Sequence changes in a two-helix minibinder against a CinA family protein

The target is a CinA family protein from Eubacteriales, and the binder is a 66-residue minibinder.

Target sequence: MATLITDKNYYNLMKDIDTSTLENTLVKELTERNMKISSAESCTGGMISQRITNVSGASNVFELGVCSYANRIKNKVLGVKNETLNTVGAVSEETATQMCEGIKELASSDIGVSTTGIAGPTGGTDKKPVGLVFIGIATKESTTIYRAELCHYTPHSRNEVRTMTTNLCMLLAIKATKNSEE

Starting binder sequence: SEQDYRDMLAMVQSLLRQIRGAIKNLKGPNPARARESIAFNRNQIVLVVTHYIKEQRRKRRTGELQ

Here is the predicted structure of the unmutated complex.
Amino acid sequence: MATLITDKNYYNLMKDIDTSTLENTLVKELTERNMKISSAESCTGGMISQRITNVSGASNVFELGVCSYANRIKNKVLGVKNETLNTVGAVSEETATQMCEGIKELASSDIGVSTTGIAGPTGGTDKKPVGLVFIGIATKESTTIYRAELCHYTPHSRNEVRTMTTNLCMLLAIKATKNSEE
Amino acid sequence: SEQDYRDMLAMVQSLLRQIRGAIKNLKGPNPARARESIAFNRNQIVLVVTHYIKEQRRKRRTGELQ
């Protein structure tokens, strides 16, 4: 069962955080623990990879970033099952799980991060509205999926949904890094 | 509703704190990133407040028809 994060929850999570330094913190925490991270992106379009690689020293912790925009590529590169894509679809807890576990295995990293969602302005339905993004965090111990609804209270733009998702991914990856090897 | 106002206010407060934090980083090693964060969060405040005002106007029209 995915953990829900509305845009209200997002603002609360970020209230005491300088989001301009999240990627620096992530690289620092990974470096200190000799841990590696990889990303499997869809709706964020490479923003996670860009944010991480903008940090000096990122090459020591960042193994691989894949932007799998097409379902065929999610299957071919990340091993997302065609049955999953044909039933619950690319924007689902199941696809996010398979994406982050797939990238973690492909890169042999300690952490795999995934994003799949509907950044808008089009592509939403009643059941899968604009602003719906599934975020996956895979570690050795577990895989945790977050259901973000980033237009729940306020209709955020495409770029805002993608940026908010990227900030969430940075924060959640930091938390997973800190909890993985006490 | 009163909950709508409180939700809007909480979001604005969060955004202002993020801007304050990013301003401290203007003198840091990556001022361009800090400026991007300030601009993003400022634009978010405009969106949040504008959306709240728009919804208040819609609800007043509905309430007046009651």
């Amino acid at each position: 069962m995915a953990t829900l994060i509305t845009d209200k929850n997002y603002y609360n999570l970020m209230k005491d955080i300088d989001t301009s330094t999240l990627e620096n913190t992530l690289v620092k925490e990974l470096t200190e623990r000799n841990m590696k991270i990889s990303s499997a992106e869809s709706c964020t379009g490479g923003m996670i990879s860009q944010r991480i690689t903008n940090v000096s020293g990122a090459s020591n912790v960042f193994e691989l970033g894949v932007c799998s925009y097409a379902n065929r590529i999610k299957n071919k590169v990340l091993g997302v099952k065609n049955e999953t894509l044909n039933t619950v679809g690319a924007v689902s807890e199941e696809t996010a799980t398979q994406m982050c576990e797939g990238i973690k295995e492909l890169a042999s990293s300690d952490i795999g991060v995934s994003t799949t969602g509907i950044a808008g302005p089009t592509g939403g339905t009643d059941k899968k509205p604009v602003g719906l993004v599934f975020i996956g965090i895979a570690t050795k111990e577990s895989t945790t999926i977050y259901r973000a609804e980033l237009c729940h209270y306020t209709p955020h733009s495409r770029n805002e949904v993608r940026t908010m998702t990227t900030n969430l991914c940075m924060l959640l990856a930091i938390k997973a890094t800190k909890n993985s090897e006490e | 509703s009163e909950q709508d106002y409180r939700d809007m206010l909480a979001m604005v407060q969060s955004l202002l704190r993020q801007i304050r934090g990013a301003i401290k980083n203007l003198k840091g090693p990556n001022p361009a990133r800090a400026r991007e964060s300030i601009a993003f969060n400022r634009n978010q405040i405009v969106l949040v407040v504008t959306h709240y005002i728009k919804e208040q106007r819609r609800k007043r029209r509905t309430g007046e028809l009651q």

Structures and binding outcomes alike are computed: each verdict below rests on a predicted score for the interface, not on a measurement.

The first variant carries S37G, and the modelled interface deteriorates severely. S37 sits on the binder's second helix, where its small side chain rests against S20 of the target. With glycine the model no longer places the binder dependably. Glycine removes the side chain and tends to loosen a helix, which may be the reason. The starting design remains the parent.

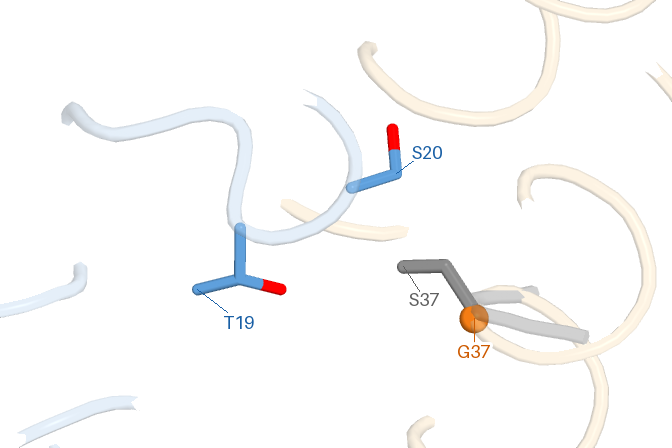
Close-up of S37G, with the old side chain in gray, the new one in orange and the target's T19 and S20 in blue. Dashes in these pictures mark polar contacts in a single prediction; the discussion ignores those that don't recur across predictions.

F40V, also on helix 2, is predicted to be very harmful. In the parent, the aromatic ring of F40 lies against E160 and T163 of the target. Valine is much smaller and has no ring, so it probably fills less of this site, and the predicted pose becomes unreliable. The parent is unchanged.

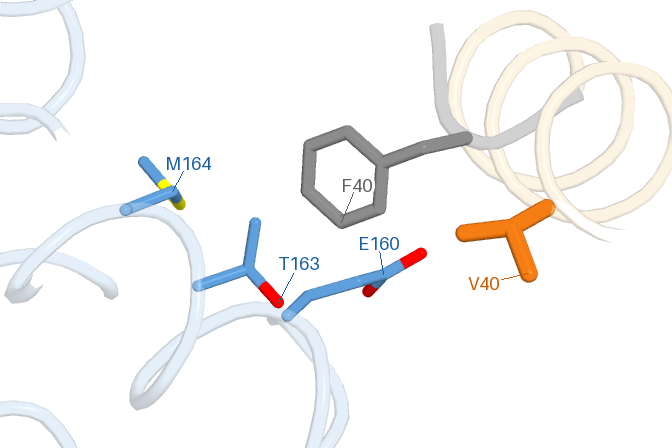
Close-up of F40V with the target's E160, T163 and M164.

The next variant joins two changes, L15K/Q44M, and is a far poorer predicted binder. L15, on helix 1, packs against the target's Y11; Q44, on helix 2, hydrogen-bonds to Y11 and packs against E160. Neither new side chain has a trustworthy placement. Lysine puts a charge where a greasy side chain met an aromatic ring, and methionine cannot replace the hydrogen bond of glutamine. Either change could be responsible, and the parent stays.

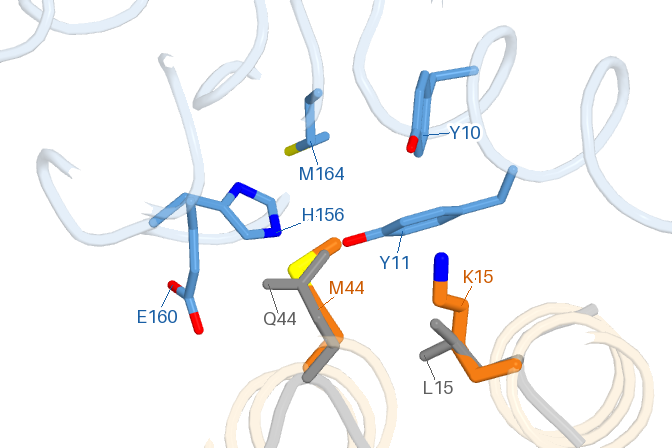
Close-up of L15K/Q44M with the target's Y10, Y11, H156, E160 and M164.

L15E/N25D is predicted to destabilize the complex strongly. Glutamate replaces the leucine that packs on Y11, while aspartate replaces N25, a helix 1 residue that hydrogen-bonds to D18 and S20 of the target. No dependable interface is modelled for the pair. A plausible cause is the added negative charge, since D25 would face D18, which is also acidic, and E15 would lose the greasy contact. The two effects cannot be separated, and the parent is kept.

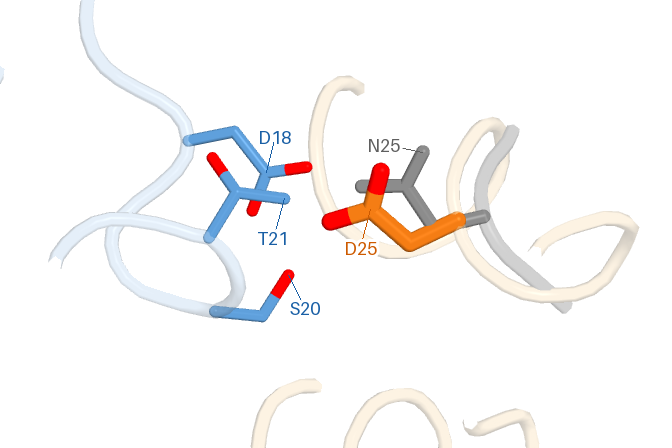
Close-up of N25D, laid onto the earlier design's pose, with the target's D18, S20 and T21.

With R33I/A34S, on helix 2, the modelled interface again deteriorates badly. R33 is a busy residue: it forms a salt bridge with the target's E23, hydrogen-bonds to the backbone of T19, and packs on S20 and R51, although R51 carries the same charge. Its neighbour A34 only grazes S20. Isoleucine can offer neither the charge nor the hydrogen bond, which may explain the lost pose, though A34S is not tested alone. The parent does not change.

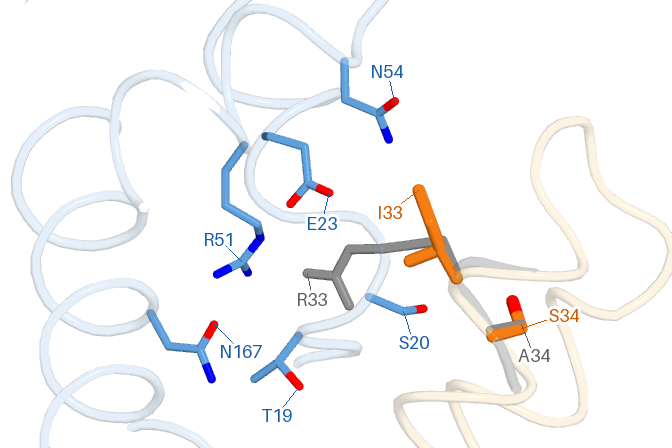
Close-up of R33I/A34S, laid onto the earlier design's pose, with the target's T19, S20, E23, R51, N54 and N167.

G21F is a single change on helix 1, and it is a far better predicted binder. G21 makes only a slight contact with D18 of the target. The new phenylalanine packs against D16, I17 and D18, and nearby Q18 gains modelled hydrogen bonds to the backbone of M14, I17 and T19. The likeliest reason is size: a large aromatic side chain covers a stretch of the loop that glycine leaves bare. G21F is carried forward as the new parent.

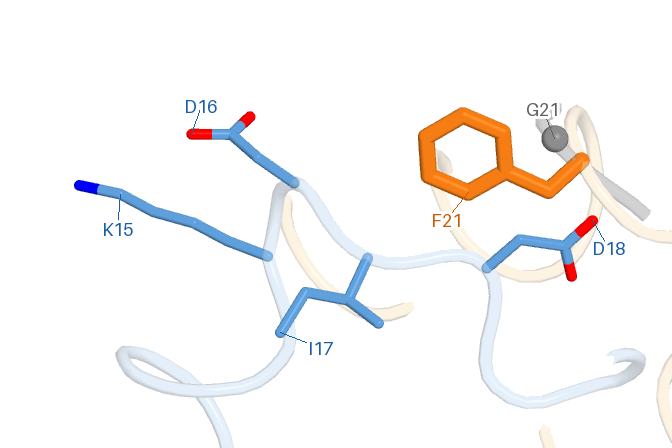
Close-up of G21F with the target's K15, D16, I17 and D18.

H51L, tried on that parent, is predicted to be very harmful. H51 lies on helix 2, packs on T154 and P155 of the target, and hydrogen-bonds to the backbone of Y153. Leucine keeps the packing but not the hydrogen bond. Because the loss of that bond is the visible difference, it is a reasonable explanation for the decline. The parent with F21 stands.

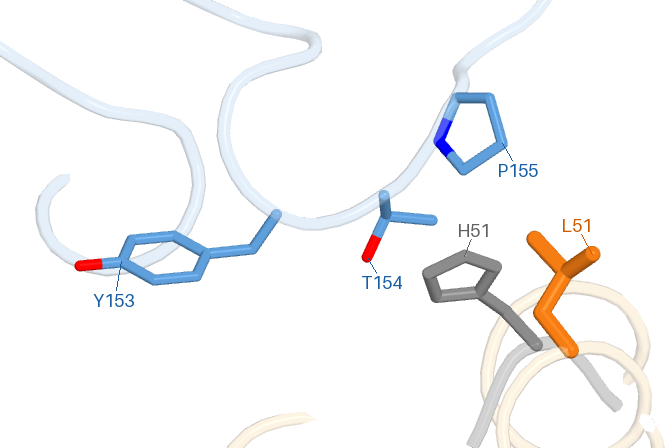
Close-up of H51L with the target's Y153, T154 and P155.

A22H/R33H places two histidines at the interface, and the complex is predicted to be strongly destabilized. A22, on helix 1, lightly touches D18 and S20; R33 holds its place beside T19, S20, E23 and R51. The model gives no dependable position for either histidine. Histidine is shorter than arginine and usually carries less positive charge, so it may serve E23 poorly, but the bulk added at position 22 could matter too. The parent is retained.

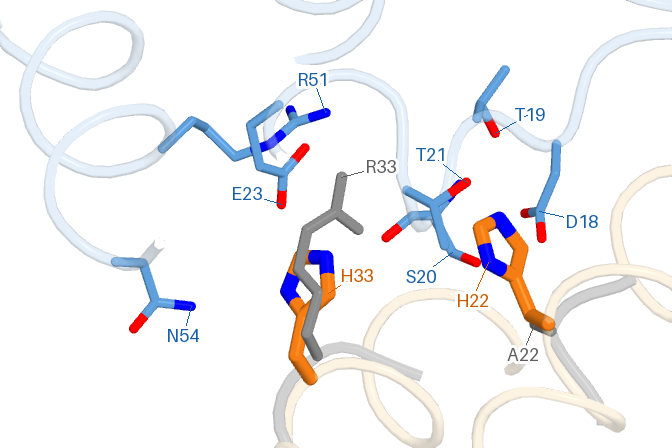
Close-up of A22H/R33H, laid onto the earlier design's pose, with the target's D18, T19, S20, T21, E23, R51 and N54.

Q18E/L47I pairs a change on helix 1 with one on helix 2 and gives a much poorer predicted binder. Q18 hydrogen-bonds to the backbone of M14, I17 and T19 and to the side chain of T19; L47 packs on T154 and H156. The variant's pose is uncertain throughout. Glutamate has nearly the shape of glutamine but brings a negative charge close to an acidic loop, a possible cause. Isoleucine may also contribute, and the parent is unaltered.

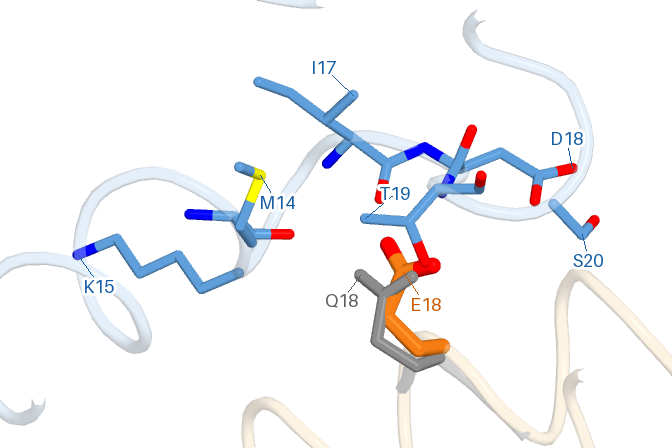
Close-up of Q18E, laid onto the earlier design's pose, with the target's M14, K15, I17, D18, T19 and S20.

R33Y/V48T, both on helix 2, leaves the modelled interface far worse. Y33 still packs on S20, but the salt bridge with E23, the hydrogen bond to T19 and the contact with R51 are gone. V48 touches Y11 and T154 only lightly, and T48 keeps just the touch on T154. Binder residue R17 gains packing on K15, evidently without making up the difference. Tyrosine's lack of charge is a likely factor, and the parent remains.

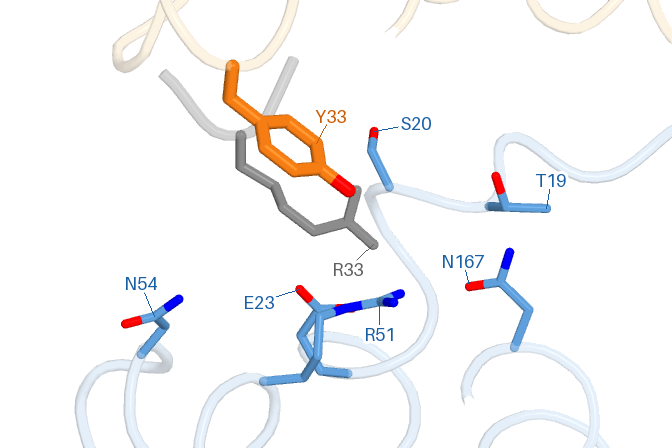
Close-up of R33Y with the target's T19, S20, E23, R51, N54 and N167.

A22Q/R33D is predicted to be very harmful. Glutamine takes the place of the small A22 near D18 and S20, and aspartate reverses the charge at position 33. No reliable pose results. Aspartate would be expected to repel E23, the residue that R33 pairs with, although the larger side chain at position 22 clouds the attribution. The parent carries on.

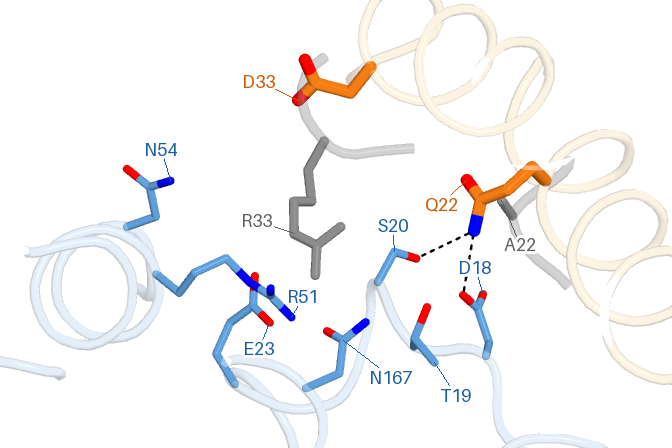
Close-up of A22Q/R33D with the target's D18, T19, S20, E23, R51, N54 and N167.

R17Y/R33K combines a helix 1 change with a milder replacement on helix 2, and it too is a far poorer predicted binder. R17 lies lightly near K15 and D16; Y17 packs on K15. K33 keeps the salt bridge with E23 and the packing on S20, but its hydrogen bond moves to the backbone of S20, and the contact with R51 disappears. Positive charge at position 33 therefore does not rescue this pair. The loss of arginine's larger head group may matter, as may the loss of charge at position 17. The parent holds.

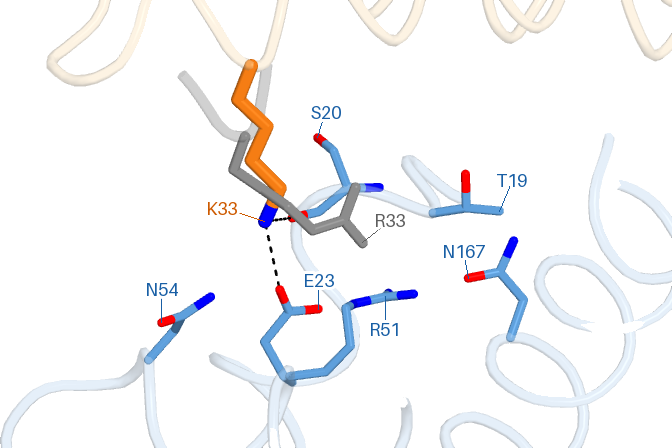
Close-up of R33K with the target's T19, S20, E23, R51, N54 and N167.

Q18L tests position 18 alone, and the modelled interface deteriorates severely. Leucine is close to glutamine in size but cannot hydrogen-bond through its side chain, so the bonds to M14, I17 and T19 have no replacement, and the pose is no longer dependable. Polarity seems to be what this position needs. The change is not kept.

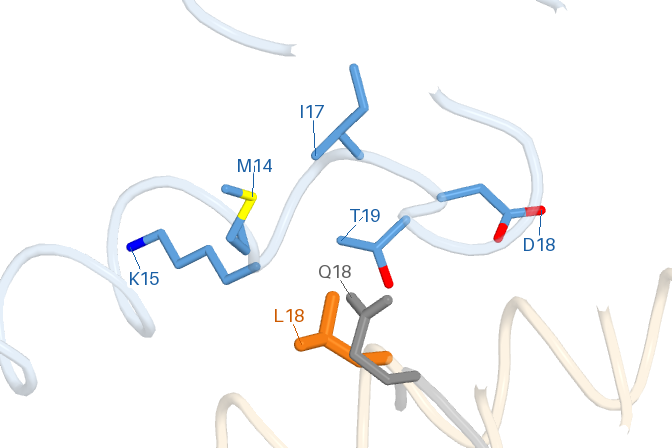
Close-up of Q18L with the target's M14, K15, I17, D18 and T19.

N25R/R33Q is predicted to destabilize the complex, plainly but less drastically than most of the changes before it. R25 forms a salt bridge with D18 and keeps a hydrogen bond to S20. Q33, by contrast, has no lasting contact with the target. The new salt bridge does not offset whatever the pair loses, and the empty contact at position 33 is the likelier weakness. The parent is still the one with F21.

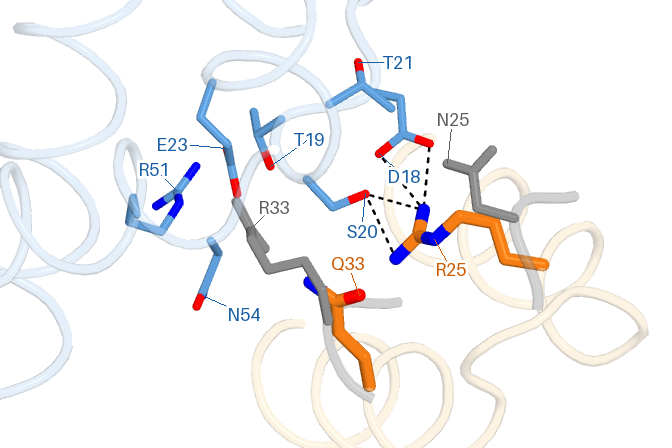
Close-up of N25R/R33Q with the target's D18, T19, S20, T21, E23, R51 and N54.

N25R/L47I keeps the arginine at position 25 but leaves R33 intact, and it is a much poorer predicted binder. R25 again pairs with D18 and packs on D18 and T21. I47 only skims T154, P155 and E160, where L47 packs on T154 and H156. The weaker packing of the branched side chain may be to blame, but N25R is present as well. The parent is not replaced.

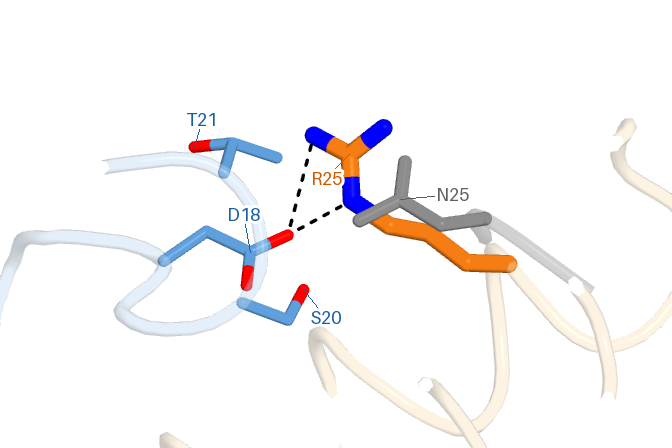
Close-up of N25R with the target's D18, S20 and T21.

S37Y returns to the site of the first variant with a much larger side chain, and it is predicted to be harmful, by a clear margin. Y37 does pack on S20. Meanwhile, R33 loses its contact with R51, and its hydrogen bond shifts from the backbone of T19 to that of S20. The bulk of tyrosine probably disturbs its neighbour. Serine stays at 37.

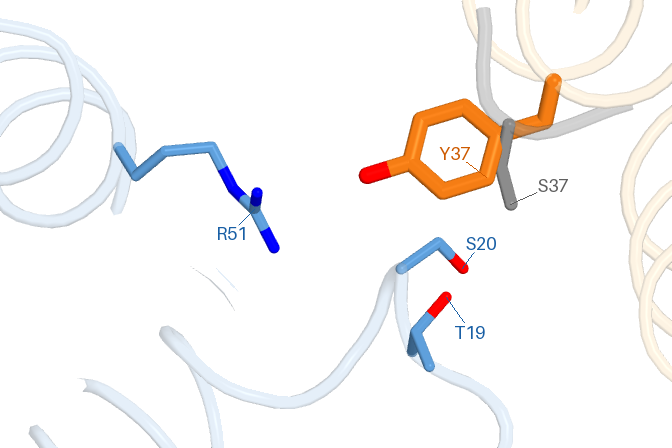
Close-up of S37Y with the target's T19, S20 and R51.

N25Q/Q44G is a better predicted binder, by a plain margin. Q25 keeps the hydrogen bond to D18, gives up the one to S20, and packs on T21. G44 loses the hydrogen bond to Y11 and merely brushes E160. Glutamine's extra length may help it reach T21, whereas the contacts offer no clear benefit from glycine. Since the changes arrive together, neither can be credited alone. Both are carried forward, giving a parent with F21, Q25 and G44.

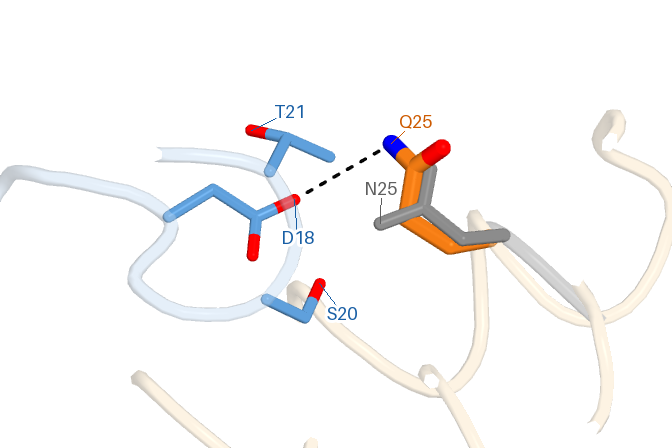
Close-up of N25Q with the target's D18, S20 and T21.

N30S, in the loop between the helices, is predicted to be harmless: the outcome is about the same. N30 only grazes N54 of the target, and S30 makes no lasting contact at all. So little contact is at stake that a neutral result is unsurprising. The change is not adopted.

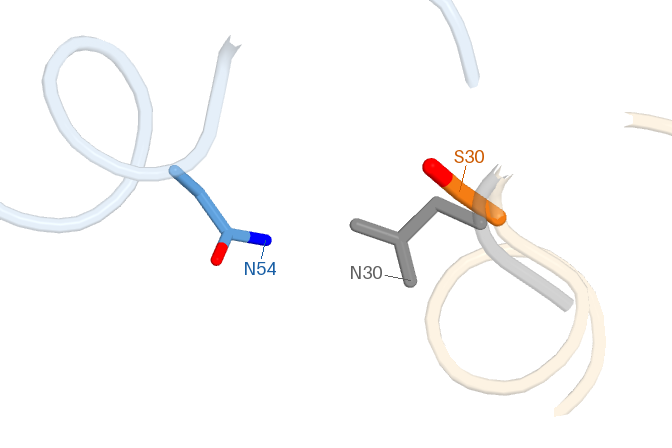
Close-up of N30S with the target's N54.

The best design overall is thus the one with G21F/N25Q/Q44G, which is predicted to be far better than the start.

Final binder sequence: SEQDYRDMLAMVQSLLRQIRFAIKQLKGPNPARARESIAFNRNGIVLVVTHYIKEQRRKRRTGELQ

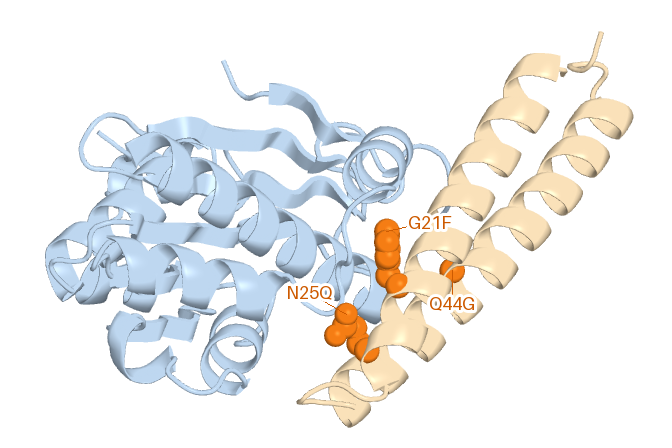
The whole final complex, with the target in pale blue, the binder in pale orange and the side chains that differ from the start as orange spheres.

For this target, the predictions favor a binder whose first helix covers the loop from D16 to T21. A large aromatic side chain at position 21 is the clearest gain, tested alone. Position 18 favors a neutral, hydrogen-bonding glutamine: leucine fails by itself, and glutamate fails in a pair. Position 25 seems to suit a neutral polar side chain, with glutamine part of a better pair, while aspartate and arginine appear only in poorer ones. Near Y11, position 15 probably wants to stay greasy, as both charged replacements sit in failed pairs.

On the second helix, arginine at 33 looks central, linking T19, S20, E23 and R51. All six replacements tried there do worse, even lysine, though always alongside another change. Position 37 favors small serine over both glycine and tyrosine. Phenylalanine at 40, against E160 and T163, and histidine at 51, beside Y153 to P155, are each supported by a single change. Leucine at 47 is a more tentative preference, since isoleucine is tried only in pairs. Position 44 tolerates glycine in the best design, so its hydrogen bond to Y11 seems dispensable there. What to avoid, then, is trimming the aromatic contact at 40, removing hydrogen-bonding groups at 18 and 51, and adding negative charge near D16, D18 and E23.